User: The target is PTS sugar transporter subunit IIA from Myxococcia, possibly one domain of it: MRIVDLMSEALVIPDLQGVTRDEVLGELVSCIVAATPSIDASLAFRVFQERERIGSTGVGQGLAIPHARLPSLDTAVACFARSRAGVEFKALDGQPTHLFLALLAPAGNAGFHLKALARASRMFKDSSFRARLMTCEDAAGLWAALTEKDNALSLQP

The starting design is a 70-residue minibinder: QKDLLKSFLKLLKSSSDKYFYLRLMLIVYHDYRMFITEEEIRKLDDEEREILREAEEFYKEFLKKVKKKQ

Modelled complex:
Amino acid sequence: MRIVDLMSEALVIPDLQGVTRDEVLGELVSCIVAATPSIDASLAFRVFQERERIGSTGVGQGLAIPHARLPSLDTAVACFARSRAGVEFKALDGQPTHLFLALLAPAGNAGFHLKALARASRMFKDSSFRARLMTCEDAAGLWAALTEKDNALSLQP
Amino acid sequence: QKDLLKSFLKLLKSSSDKYFYLRLMLIVYHDYRMFITEEEIRKLDDEEREILREAEEFYKEFLKKVKKKQ
């Protein structure tokens, strides 16, 4: 499966305004809820926040993959966001986080959740791709770059 | 165990794509193992089982390295 199948250009935030973890999680949730209004914003924020408390999803090299399971959700949704300035997200390498791929998934399909996280890992492990995302002008450019990278992974054996 | 994983990932101070992937796999392992049920494990396909197996082996190997250093 492709990560871009879980999102749309409307789920790309080219310029995050938040400077703290909770501010960024709030912006991610607001974007997700705007695209899928049936999602309870308070509950989505709480499950993301609770997941971060277990251990930061800031994996380092400027990337975080906030993710949580929401039992009421029927289908997974992803949201991509960029902070040009960087956010203190308690990343494992101690550096600011600039790129966020948020994943909110149904509780009842651990196989799908694992595949989605593994796919995201394959996508974002590429340092050239992460560098390209930092240079995109706007949401449309980011969406095109995400789509191109995700499609390229599908063509690989 | 969370503190041991955090310490181990900090010891991986390389910025190479290899060590970045290992960090992502450790996060996948922790989330997947902590929340997956036995019923869900039985429903996994071969690819999903292999991902889980690789993460578990990777985590065990890194725990041995952290314990030796301490």

Where do they meet?

Advisor: The binder's second helix lies across the target's Val59, Ile65, Leu117 and Ser121. The target's positively charged Arg51, Arg69, Lys115 and Lys125 border this largely nonpolar patch. All structures here are computer models, and every effect on binding is calculated from them, not measured.

User: The binder's Met25, in the second helix, has no steady target contact. Suppose phenylalanine takes its place. Is the mutant predicted to bind more poorly?

Advisor: Yes, more poorly, and the model cannot place it reliably. The rigid ring may fit less easily than flexible methionine. The starting design remains the reference, our best so far.

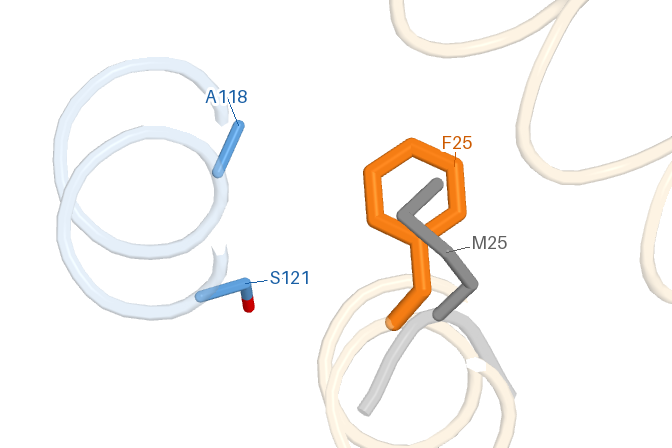
Phenylalanine in place of Met25 near target Ala118 and Ser121, with the old side chain gray, the new one orange and target residues blue. Each close-up shows one of several predicted models, with close polar atoms joined by dashes; the description keeps to bonds found in a majority of the models.

User: The binder's Glu48, in the fourth helix, touches target Gly111 and forms a salt bridge with Lys115. Valine in its place would impair recognition. True?

Advisor: True, in the prediction, so the reference stays. No dependable bound arrangement emerges, but valine cannot pair with lysine and favors helices less, which may explain the loss.

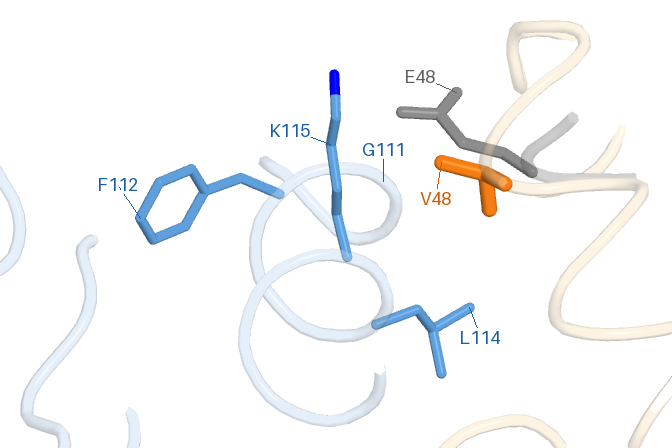
Valine in place of Glu48, with target Gly111, Leu114 and Lys115.

User: Next are methionine in place of Phe20, lysine in place of Arg23 and glutamate in place of Asp31. Phe20 rests against target Val59, Gln61, Leu63, Lys125 and Arg130; Arg23 grazes Val59 and Gly60; Asp31 bonds with Arg51 and His67. Is this a weaker binder?

Advisor: Stronger, in fact, by prediction, and it becomes the reference. Met20 keeps those neighbors except Leu63, and Lys23 grazes Val59. The longer Glu31 retains both bonds and also reaches target Leu117. That reach may help, though no replacement is tested alone.

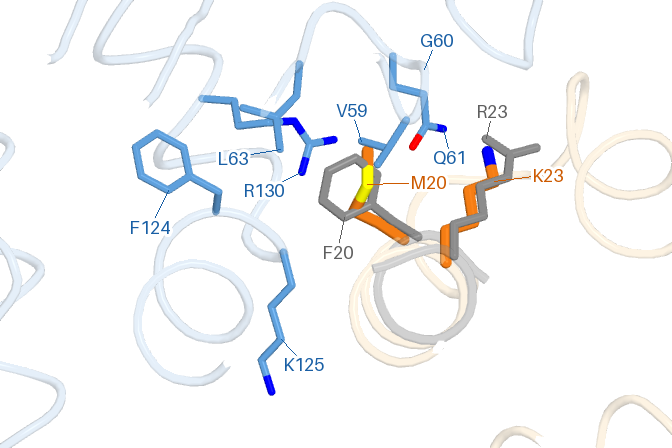
Methionine in place of Phe20 and lysine in place of Arg23, with target Val59, Gln61 and Lys125.

User: Rate phenylalanine in place of Leu24, isoleucine in place of Leu44 and arginine in place of Glu47. Leu24 nestles against target Val59, Ile65, Ser121 and Lys125, loop residue Leu44 touches Leu114, and Glu47 pairs with Lys115.

Advisor: They hurt predicted binding badly and are dropped. The mutant's position is uncertain. The ring could crowd the central patch, and arginine could repel target Lys115, but the effects cannot be separated.

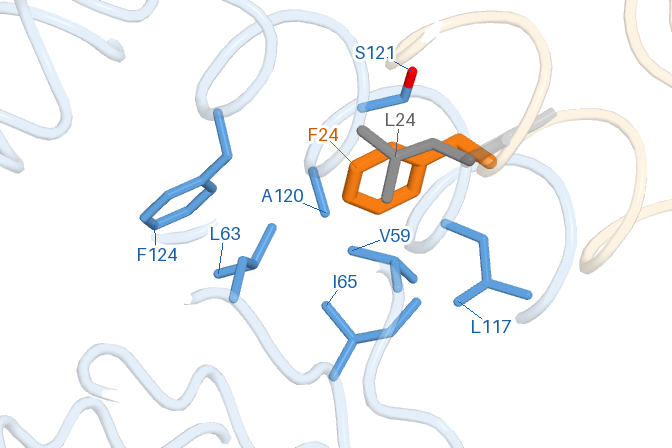
Phenylalanine in place of Leu24, with target Val59, Ile65 and Ser121.

User: The binder's Glu31 bonds with target Arg51 and His67 and touches Leu117. Does arginine in its place help or hurt?

Advisor: It hurts in the model, so glutamate stays. Both bonds disappear, and Arg31 sits close to the target's Arg51 and Arg69. Repulsion where there was attraction is the likely cause.

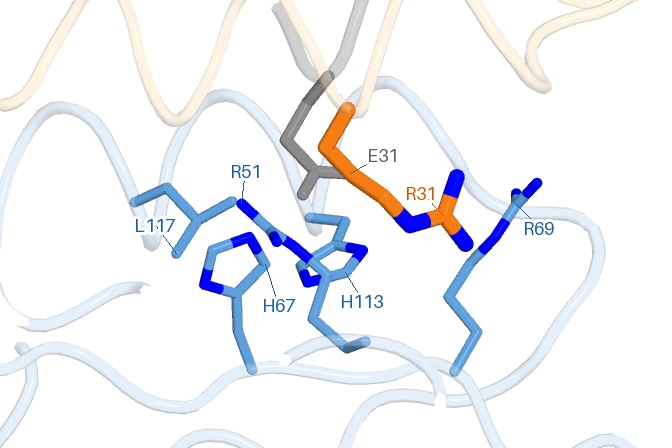
Arginine in place of Glu31, with target Arg51, His67 and Arg69.

User: Suppose we have tyrosine in place of Asp17, methionine in place of Lys23 and glutamine in place of Phe35. Asp17 hydrogen-bonds to target Ser127, and Lys23 grazes Val59. Phe35 lies against Arg51 and Ile54, its backbone bonding to Arg69. Is binding poorer?

Advisor: Yes, it is computed to be far poorer, and the reference stands. With no trustworthy model of the complex, losing Asp17's bond or Phe35's nonpolar ring are only possible explanations.

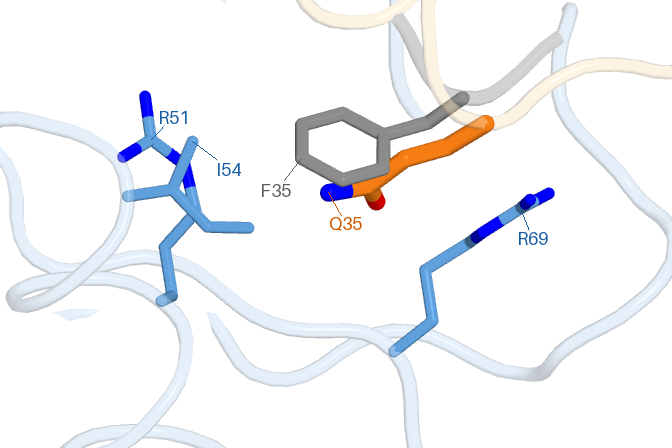
Glutamine in place of Phe35, with target Arg51, Ile54 and Arg69.

User: The binder's Leu12, in the first helix, has no steady target contact, while Leu44 touches target Leu114. Valine in place of Leu12 with phenylalanine in place of Leu44 would impair recognition. True?

Advisor: Not true; predicted recognition improves, and both carry forward. Val12 makes no steady contact here, but Phe44 covers target Ala110, Gly111 and Leu114. Small alanine and glycine plausibly leave room for a ring, although valine may contribute too.

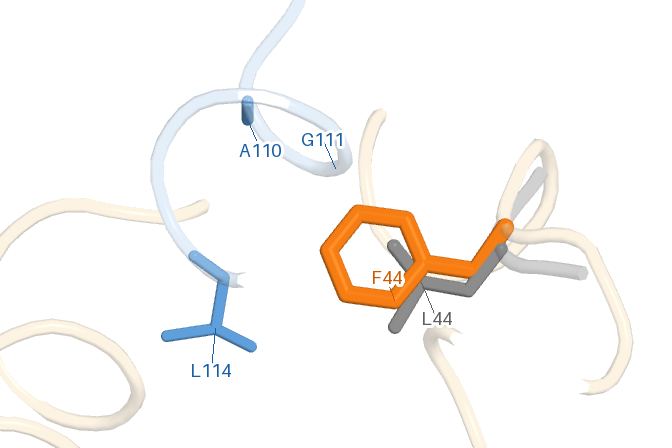
Phenylalanine in place of Leu44, with target Ala110, Gly111 and Leu114.

User: Does methionine in place of Phe8, with tyrosine in place of Phe44, weaken binding? Phe8 has no steady target contact, and Phe44 covers the patch just described.

Advisor: Yes, the predicted weakening is large, so neither is kept. Tyr44 retains target Gly111 and Leu114 but loses Ala110. Its hydroxyl may suit this nonpolar spot poorly, or Met8, which also makes no steady target contact, may alter the binder's own packing.

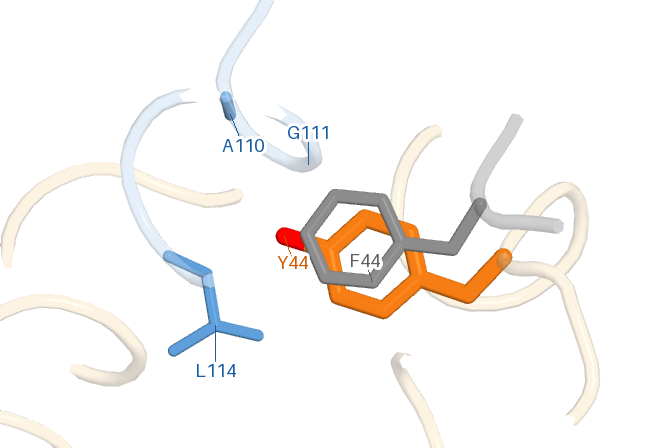
Tyrosine in place of Phe44, with target Ala110, Gly111 and Leu114.

User: The binder's Met25 now brushes target Ser121. Rate phenylalanine in its place on this reference.

Advisor: It hurts, by prediction, and methionine stays. The ring reaches target Ala118, but the binder's Met20 loses Lys125 and its Tyr21 loses Ser121. The added bulk may shift the helix.

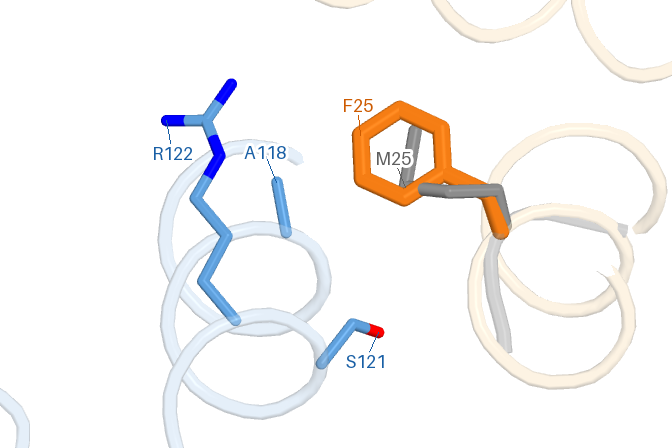
Phenylalanine in place of Met25, with target Ala118, Ser121 and Arg122.

User: The binder's Leu52, in the fourth helix, rests against target Leu114. Does isoleucine in its place help or hurt?

Advisor: It helps predicted binding, giving a new reference. Ile52 only skims Leu114, so local contacts don't explain the gain. Farther away, the binder's Ser14 gains a backbone hydrogen bond with target Gln61, and Asp17 bonds to the backbone of Ser127, though it nears the like-charged Asp126. The binder may settle differently.

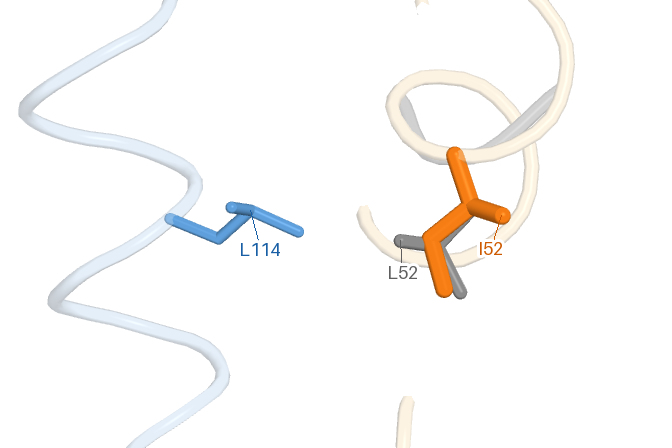
Isoleucine in place of Leu52, with target Leu114.

User: Suppose phenylalanine stands in place of both Met25, which brushes target Ser121, and His30, which hydrogen-bonds to Arg51. Is binding poorer?

Advisor: Yes, it is expected to be poorer, so the reference holds. Phe25 meets target Ala118 and Ser121, while Phe30 finds no lasting partner. The binder's Ser14 and Asp17 lose their hydrogen bonds, and those losses may outweigh new contacts with target Leu92 and Arg130.

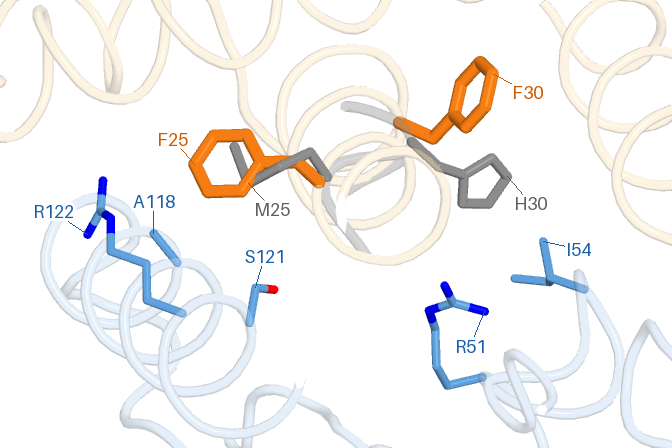
Phenylalanine in place of Met25 and His30, with target Arg51, Ala118 and Ser121.

User: The binder's Lys23 only grazes target Val59 and Gln61. Glutamate in its place would impair recognition. True?

Advisor: True, severely so in the prediction, and lysine stays. Glu23 grazes the same residues, which explains little. The binder's Val12, Ser14 and Ile27 lose contacts with target Leu92, Gln61 and Thr57, respectively, so reversing the charge may disturb how this region sits.

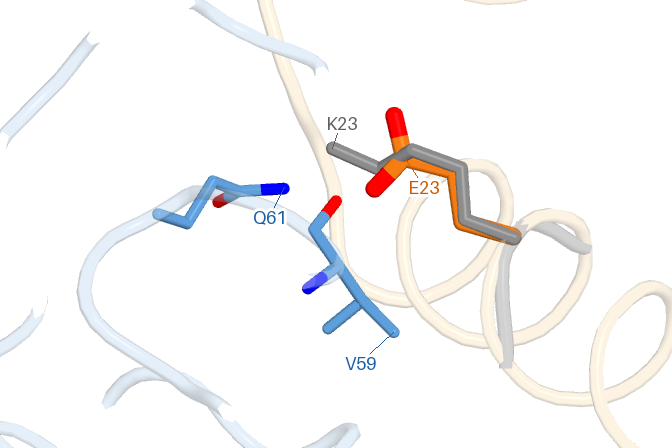
Glutamate in place of Lys23, with target Val59 and Gln61.

User: Consider aspartate in place of Tyr21, histidine in place of Met25 and methionine in place of Val28. Tyr21 lies along target Ser121, Arg122 and Lys125, Met25 brushes Ser121, and Val28 touches Leu114 and Leu117. Is the mutant weaker?

Advisor: Yes, weaker as modelled, and it is set aside. Asp21 forms a salt bridge with target Lys125, His25 has no steady contact, and Met28 trades Leu114 for Ala118. The new charge pair may not repay the loss of tyrosine's broad surface, but any of the replacements could be responsible.

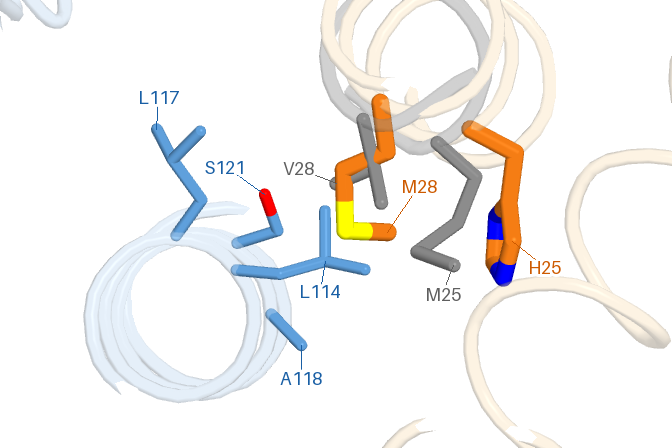
Methionine in place of Val28 and histidine in place of Met25, with target Leu114, Leu117 and Ala118.

User: Rate proline in place of Ser15 with phenylalanine in place of Met25. Loop residue Ser15 skims target Gln61 and Ser127, and Met25 brushes Ser121.

Advisor: They hurt predicted binding greatly and are discarded. The model settles on no clear placement. Proline may constrain the loop, adding to the cost Phe25 shows alone.

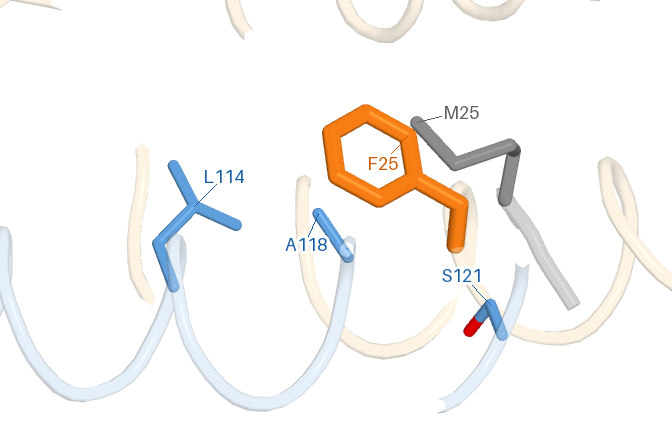
Phenylalanine in place of Met25, with target Leu114, Ala118 and Ser121.

User: Take phenylalanine in place of both Leu9 and His30, plus valine in place of Ile51. Leu9 has no steady target contact, His30 bonds to target Arg51, and Ile51 touches Leu114, Lys115 and Ala118. Do they help or hurt?

Advisor: Neither; predicted binding is about equal, and the reference is retained. Phe9 gains target Leu92, and Val51 keeps isoleucine's neighbors. Phe30 loses the hydrogen bond, and the binder's Glu48 loses its salt bridge. Gains and losses may cancel.

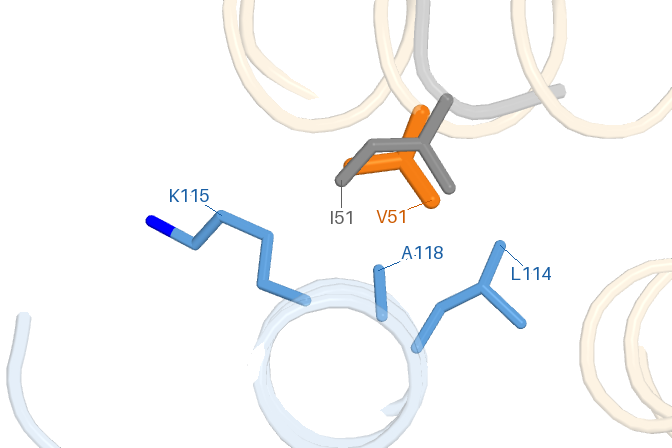
Valine in place of Ile51, with target Leu114, Lys115 and Ala118.

User: Suppose we have methionine in place of Lys2, which has no steady target contact, and phenylalanine in place of Met25, which brushes target Ser121. Is binding poorer?

Advisor: Yes, much poorer by prediction, so the reference is unchanged. Neither new residue holds a target contact, and the binder's Val12 and Ser14 lose target Asp93 and Gln61. The contacts don't account for so large a drop.

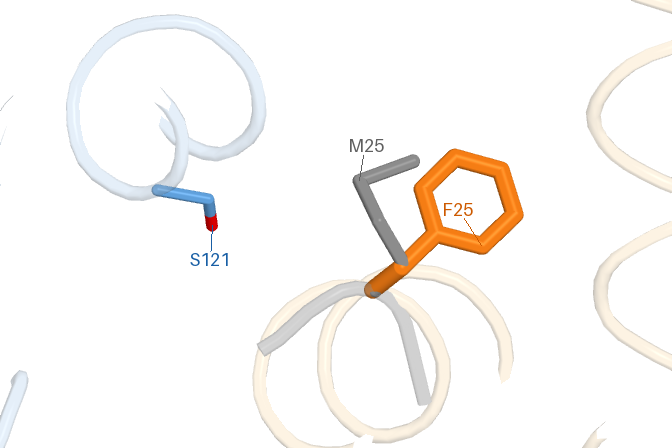
Phenylalanine in place of Met25, with target Ser121.

User: Which design is best overall, and what does this target want?

Advisor: The best carries Val12, Met20, Lys23, Glu31, Phe44 and Ile52. Its interface is modelled with confidence, and it is predicted to bind far better than the start: QKDLLKSFLKLVKSSSDKYMYLKLMLIVYHEYRMFITEEEIRKFDDEEREIIREAEEFYKEFLKKVKKKQ

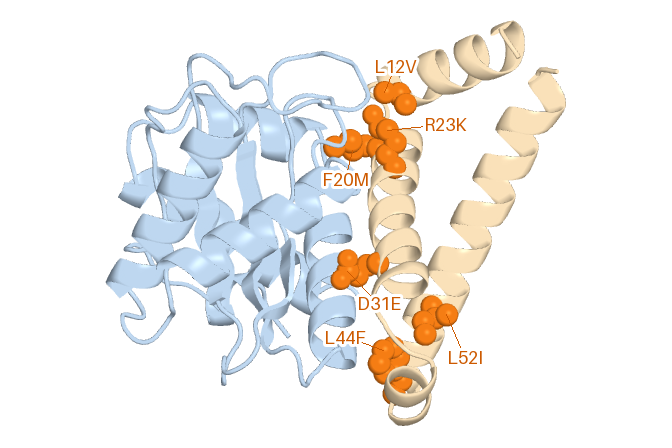
The final complex, with the target pale blue, the binder pale orange and side chains that differ from the start as orange spheres.

The predictions favor a nonpolar center, with the binder's Met20, Leu24, Ile27 and Val28 covering the target surface around Val59, Ile65 and Leu117, and Ile51 against Leu114. Rings flank it: the binder's Tyr21 along target Lys125, Phe35 against Ile54, and Phe44 by Ala110 and Gly111. Several of these preferences rest on contacts or grouped replacements alone.

Around that center, they favor acidic side chains facing the target's positive charges: Glu31 for Arg51, Glu40 for Arg69, and Asp45, Glu47 and Glu48 for Lys115. On the binder, they argue against arginine at 31, valine at 48, glutamate at 23 and phenylalanine at 25, even though those last two positions hardly touch the target.